The target was a type II toxin-antitoxin system HicA family toxin from Methanococcus maripaludis.

Target sequence: MGNSYKIRKVKSSMKKKGFEEENGGNHLKYYFQDENGNRTSVFTVMSHSWLELKDPYISKISKELNFDDKNQFEKYIECTFSKIDYINVLKKKGILTKE

Starting antibody Fv, numbered sequentially along each chain: VH: EVQLQQSGAELVKPGASVKLSCTASGFTLRNYDMHWVKQRPEQGLEWIGRIYAKQGDIKYDPKFQGKATITADTSSNTAYLQLSSLTSEDTAVYYCARDMNLEYWGQGTTLTVSS VL: DIVLTQSQKFMSTSVGDRVSVTCKASQNIIFKLAWYQQKPGQSPKALIYSADERESGVPDRFTGSGSGTDFTLTISNVQSEDLAEYFCQQYNSLPLTFGGGTKLEIK

Structure prediction before any mutation:
Amino acid sequence: MGNSYKIRKVKSSMKKKGFEEENGGNHLKYYFQDENGNRTSVFTVMSHSWLELKDPYISKISKELNFDDKNQFEKYIECTFSKIDYINVLKKKGILTKE
Amino acid sequence: EVQLQQSGAELVKPGASVKLSCTASGFTLRNYDMHWVKQRPEQGLEWIGRIYAKQGDIKYDPKFQGKATITADTSSNTAYLQLSSLTSEDTAVYYCARDMNLEYWGQGTTLTVSS
Amino acid sequence: DIVLTQSQKFMSTSVGDRVSVTCKASQNIIFKLAWYQQKPGQSPKALIYSADERESGVPDRFTGSGSGTDFTLTISNVQSEDLAEYFCQQYNSLPLTFGGGTKLEIK
């Protein structure tokens, strides 16, 4: 059901929805780009060696990216939670500037 | 192989300015956050600032505003730290480091400010 | 600014022992905490990122744990080469800040 995702899908969804991938060796870093295309301080790290993303890493990444809960991040992966929805979460939390 | 090669030790007089360099190899410096960190004996590590050259984004700790100027030359894959109006408080080892979690560090440059 | 406090400035131990270095953040930094080792005369070396993920090449006797405000670096089966100072660093927000360090001495 919803607690294991192929890492290829996760990477694709994140890049489609505003994250830029930075390959720095054994680790992949994903930085969120704001609505003006500028890099923010919102980022997470993923292992090159992962084939799937499962808990507890789903939960850890969800928190690092400031989602309200794990389900919100899972909806982001599944493309039922939009980039605009995510920007609004970040604005509500004061991570991005309103207006 | 990722490496950060810093310029050699400096001995300078109070009131002078100095420009320290950090040359990257194994990656394109423009695409990464590059940080400068100050270390004094018994006083620990202090973040000076960082540059993200791809977007021309430079941030400083307020304590170093006016003291430090961070620049980069993407054609030479080099970041710079200029320190002005030097005092004995600027005597320290200065490091460059890559990424927000400071994953790779240069070897450090010792700056001695002495009258 | 997020203040990181390492309450133990010095620790002494013996080869084969298990030691824990603590780091407390003044506010919630989630998992955005790194640990560094600095041997005498050398630059810092990254050990741990994201609170509990080891950097490549770091022996598995180094273990990071914690989240939120309370973090621990545990060194099991301490070796003589672990003589160093250990720092935590947060990257939740700028300015980046560091703990004051914990010097580990080995008898």

All structures and binding effects here were computed rather than measured, and they may be mistaken.

For binding to the target, the first substitution, VL I30L, was predicted to be harmful. In CDR-L1, the isoleucine had rested against target K63, whereas leucine only grazed K63 and N66. VH E103 also lost its hydrogen bond to target H27. The two side chains are the same size, so the position of the branch probably mattered.

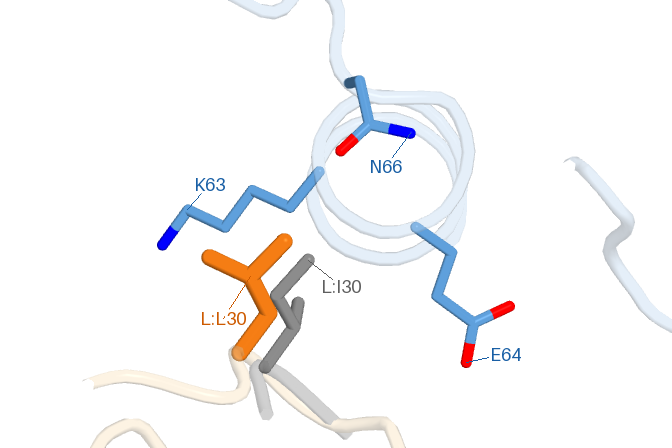
VL I30L is shown near target K63, E64 and N66, with the old side chain gray, the new one orange and target residues blue. Dashes in these pictures mark polar contacts in a single prediction; the text counts only contacts that most of the models share.

With VH D99H and VL S56N together, the predicted affinity fell sharply. VH D99, in CDR-H3, had formed a salt bridge with target K29, while VL S56, in CDR-L2, had merely brushed target N26. The variant could not be placed reliably on the target. We might suspect the missing negative charge, but this pair could not separate the two effects.

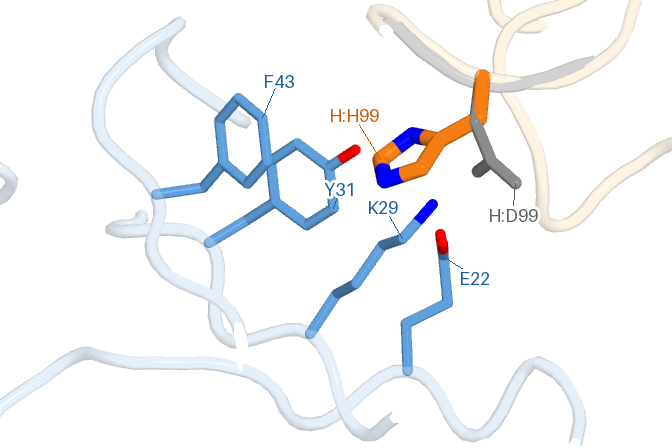
VH D99H is laid onto the parent's pose, with target E22, K29, Y31 and F43.

With VL D52Y and VL R54T, both in CDR-L2, the modelled hold on the target loosened greatly. The aspartate had made a salt bridge to K60 on a target helix, and the arginine had hardly reached target H27. Again no trustworthy pose emerged. Tyrosine cannot supply that charge, although either substitution could have contributed.

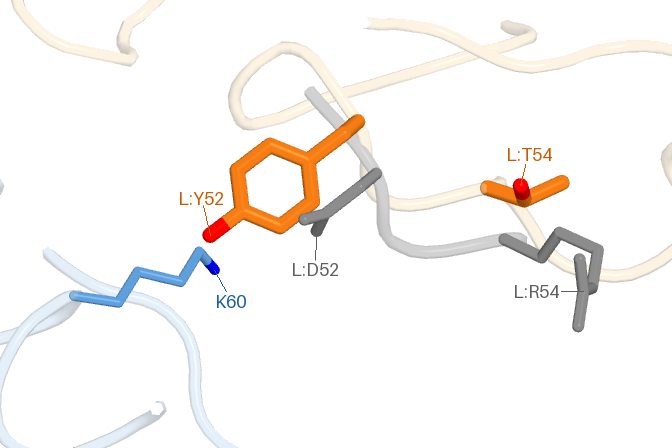
VL D52Y and VL R54T are shown with target K60.

Given VL Y91W, the variant was expected to bind far less well than the parent. This CDR-L3 tyrosine had lain against F43 on a target strand. With tryptophan the binding mode became uncertain, perhaps because the larger ring did not fit.

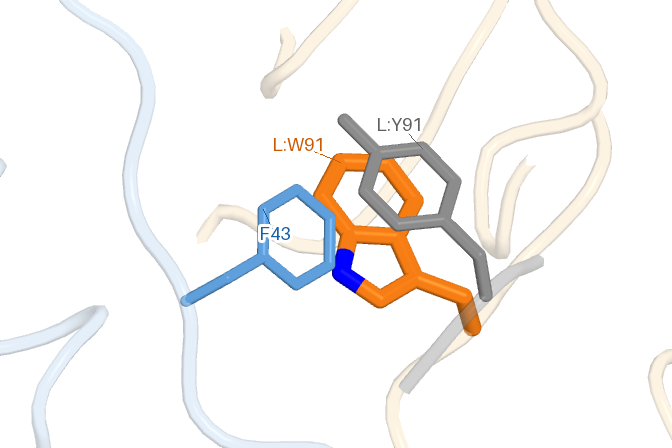
VL Y91W is shown beside target F43.

Between the parent and the VL S50V variant, the better predicted binder was the parent. This CDR-L2 serine had hydrogen-bonded to target E64 and, through its backbone, to K60. Valine kept the backbone bond and touched target V45, but had no hydroxyl to offer E64. Nearby, the salt bridge from VL E53 to target K60 disappeared, as did hydrogen bonds from VL K32 and VL Y49.

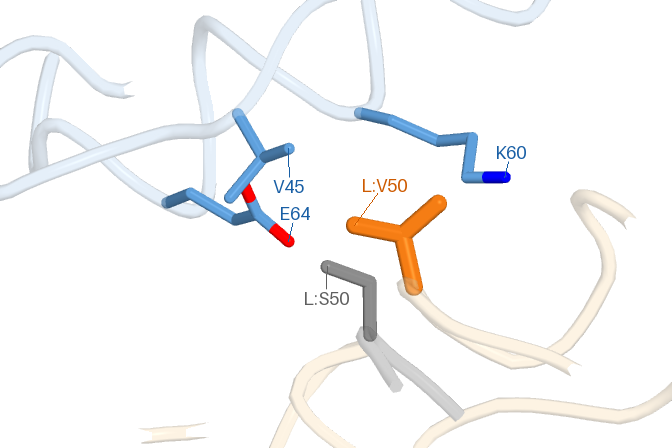
VL S50V is shown with target V45, K60 and E64.

Introducing VH Y32F gave a predicted improvement in binding. In CDR-H1, the tyrosine had covered target E22 and G24 and hydrogen-bonded to the backbone of N23. Phenylalanine kept the packing and gave up the bond. The contacts alone do not explain the gain, though a hydroxyl can cost more to pull out of water than its bond repays. This variant became the parent.

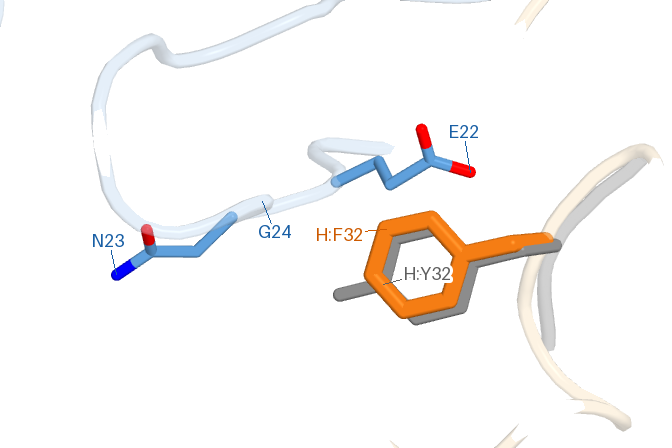
VH Y32F is shown with target E22, N23 and G24.

For target binding, VH D99Y was computed to be very harmful. The aspartate had paired with target K29, despite lying near the like-charged E22, and tyrosine left no dependable pose. Both replacements at this position had removed the carboxylate, which suggests that the salt bridge outweighed the repulsion.

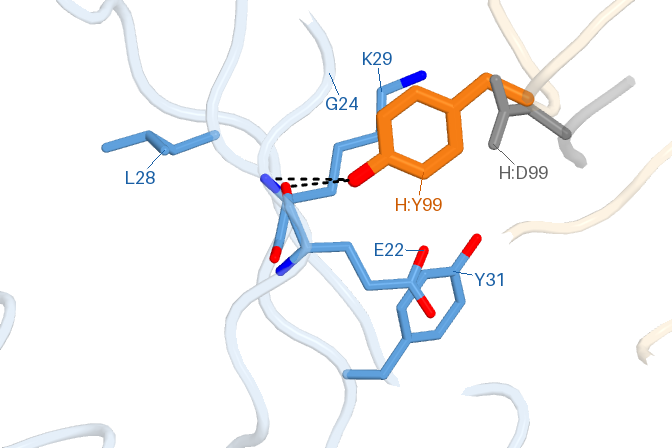
VH D99Y is shown among target E22, G24, L28, K29 and Y31.

With VL S50V, now on the parent carrying VH Y32F, the predicted affinity dropped steeply. Here the serine's backbone hydrogen bond to target K60 gave way to simple packing. VL K32 again lost its bond to the backbone of target E64, and VH Y104 lost one to target N26. The branched side chain may have unsettled its neighbors.

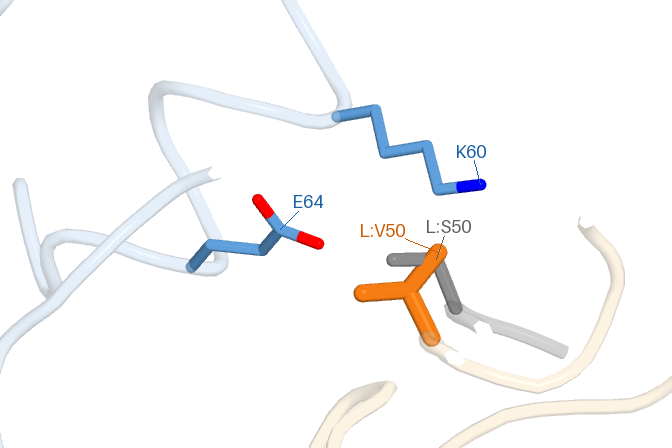
VL S50V is shown with target K60 and E64.

With VH Y52N, the binder's computed grip became much looser. This CDR-H2 tyrosine had both leaned on target R39 and hydrogen-bonded to it, while the shorter asparagine scarcely reached it. An aromatic ring offers arginine a broad, flat surface, and a new bond from VH D99 to target Y31 apparently could not make up for its loss.

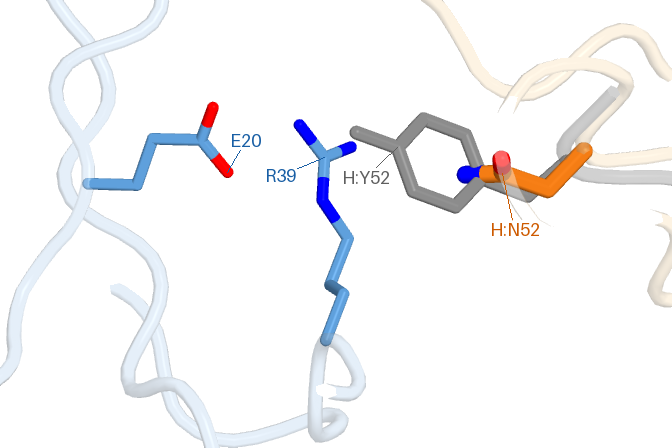
VH Y52N is shown with target E20 and R39.

Given VH K54R, also in CDR-H2, the variant was expected to fall short of the parent. Lysine and arginine both formed a salt bridge with target E20, so the local contacts did not explain the decline. Elsewhere, VH R98 moved near the like-charged target K29, which may have contributed.

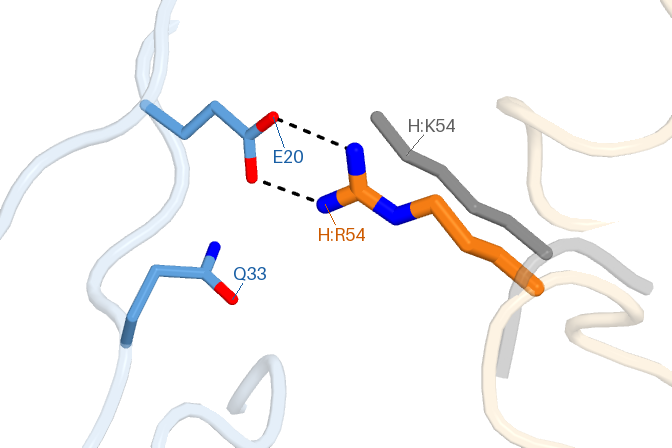
VH K54R is shown with target E20 and Q33.

Of the parent and the variant with VH Y52A and VL S56T, the parent was by far the better predicted binder. Alanine made no lasting contact where tyrosine had held target R39, and VH Q55 lost its bond to that arginine's backbone. The threonine did settle against target N26. The substitutions were not separated, but the asparagine result pointed toward the missing ring.

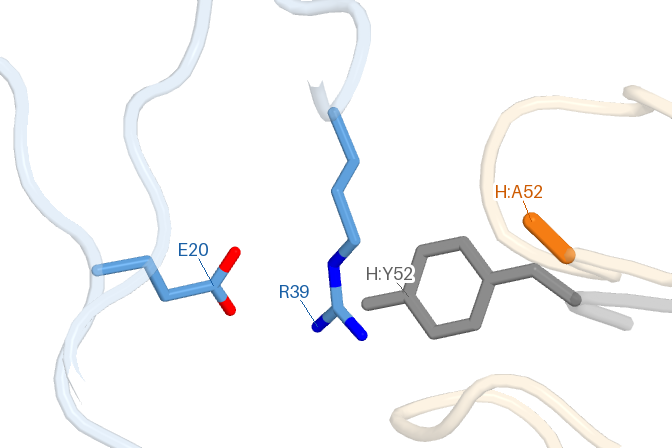
VH Y52A is shown with target E20 and R39.

Introducing VL F31L with VL Y91H brought a predicted gain in binding. In CDR-L1, leucine touched target K60 and K63 just as phenylalanine had, and in CDR-L3, histidine took over the contact with target F43. VH D99 gained packing against target K29, and VL E53 against target K60. Smaller side chains may have let the surfaces settle together, though neither substitution could be credited alone. Both were carried forward.

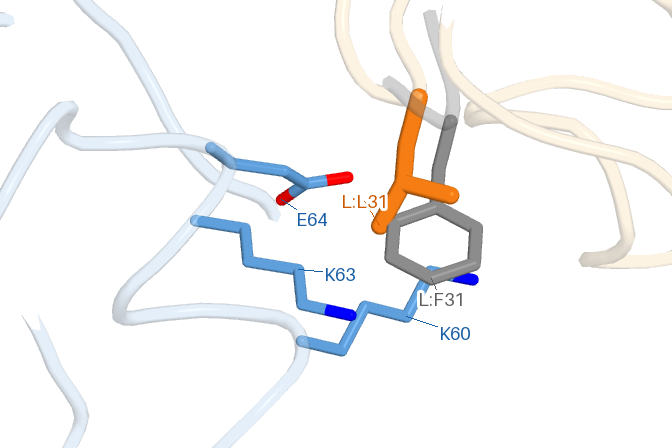
VL F31L is shown with target K60, K63 and E64.

For binding, VL S50V on this new parent was predicted to be detrimental. Valine pressed against target K60 and E64 but lost the serine's hydrogen bonds to them, even as VL Y49 gained one to target H27. Across these parents, a bulkier, nonpolar side chain seemed ill suited to this charged patch.

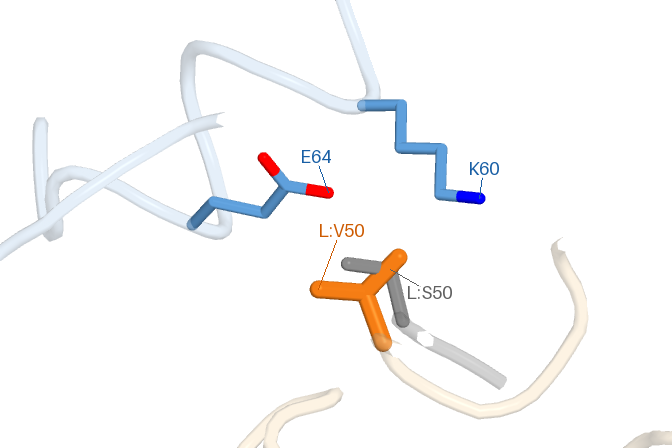
VL S50V is shown beside target K60 and E64.

With VH N31D, the predicted affinity stayed about where it was. Both side chains at this CDR-H1 position made only glancing contact with target E22 and R39, so the added charge probably had little to act on. The parent was kept.

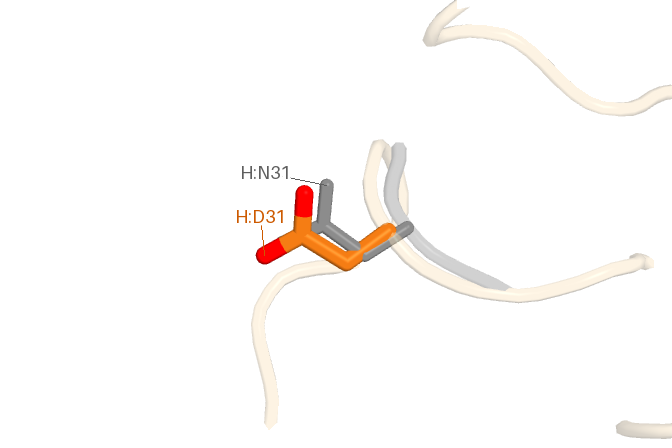
VH N31D is shown, with no target residue close enough to draw.

With VH R98Y, in CDR-H3, the modelled hold weakened greatly. Like arginine, tyrosine lay against target G24 and hydrogen-bonded to its backbone, so those contacts did not account for the loss. The surroundings shifted, however: VH D99 no longer packed against target K29, and VH R50 approached the like-charged target R39.

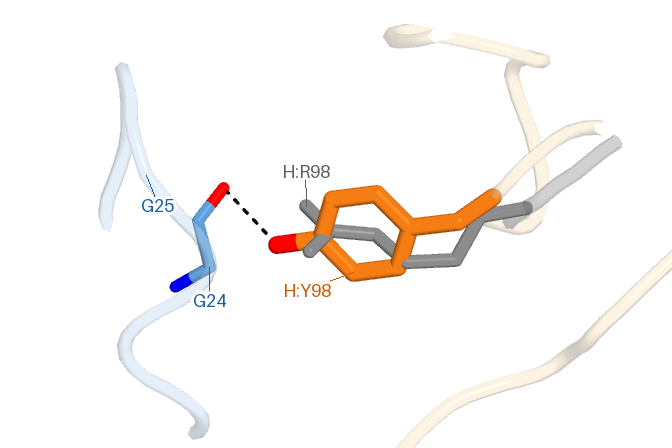
VH R98Y is shown with target G24 and G25.

Given VH Y52D, the variant was expected to trail the parent by a wide margin. Aspartate might in principle have paired with target R39, but with the tyrosine's packing and hydrogen bond removed, no credible pose was found. As with asparagine and alanine, a short side chain seemed unable to replace the ring.

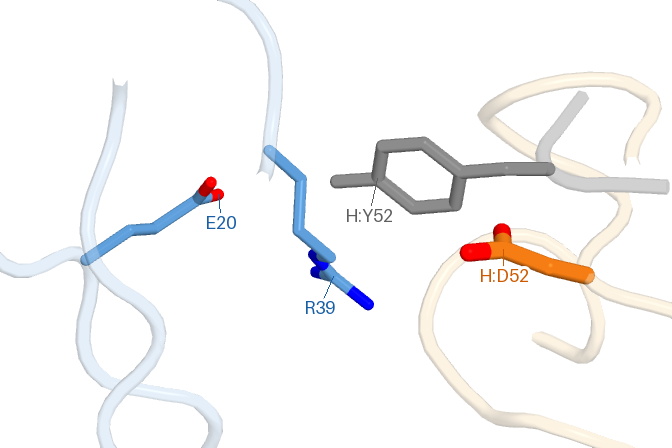
VH Y52D is shown with target E20 and R39.

Between the parent and the VH N101T variant, the stronger predicted binder was the variant. This CDR-H3 asparagine had hydrogen-bonded to target K29. Threonine instead nestled against target F43, and VH D99 gained a bond to target Y31. Since VH D99 and VH E103 already served the lysine, nonpolar contact with the phenylalanine was plausibly worth more. The substitution was kept.

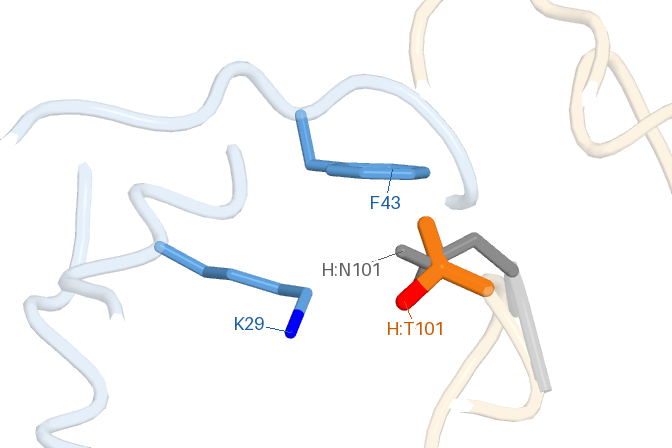
VH N101T is shown with target K29 and F43.

That variant was the best overall. Carrying VH Y32F, VH N101T, VL F31L and VL Y91H, it had a confidently modelled interface and was predicted to bind far better than the starting design.

Final sequence: VH: EVQLQQSGAELVKPGASVKLSCTASGFTLRNFDMHWVKQRPEQGLEWIGRIYAKQGDIKYDPKFQGKATITADTSSNTAYLQLSSLTSEDTAVYYCARDMTLEYWGQGTTLTVSS VL: DIVLTQSQKFMSTSVGDRVSVTCKASQNIILKLAWYQQKPGQSPKALIYSADERESGVPDRFTGSGSGTDFTLTISNVQSEDLAEYFCQQHNSLPLTFGGGTKLEIK

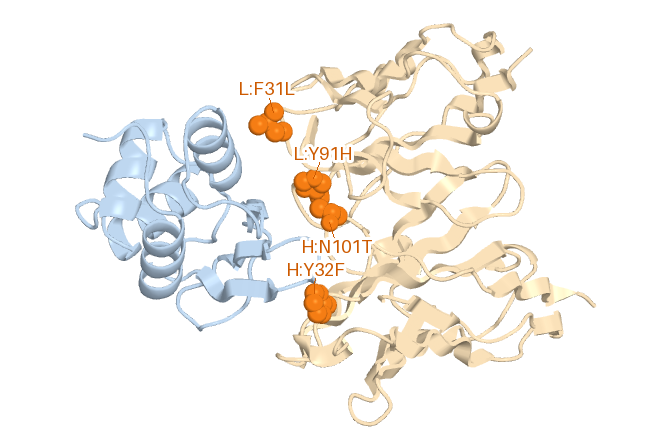
The final complex is shown with the target pale blue, the binder pale orange and the changed side chains as orange spheres.

So what did this target want? The predictions favored acidic partners for its basic residues: VH D99 and VH E103 at K29, VL D52 and VL E53 at K60, and VH D33 at R39, though only VH D99 was replaced on its own. They also favored a tyrosine at VH 52 against target R39, lysine at VH 54 opposite target E20, arginine at VH 98 by target G24, and a small, polar serine at VL 50.

For packing, they favored phenylalanine at VH 32 over target E22 to G24, isoleucine at VL 30 against target K63, and leucine at VL 31 together with histidine at VL 91. Target F43 was best served in the models by modestly sized neighbors, that histidine and VH T101, alongside VH M100. The predictions argued against tryptophan at VL 91, valine at VL 50, short side chains at VH 52 and loss of the acid at VH 99. They also warned against assuming that a similar side chain, or a preserved contact, would preserve binding.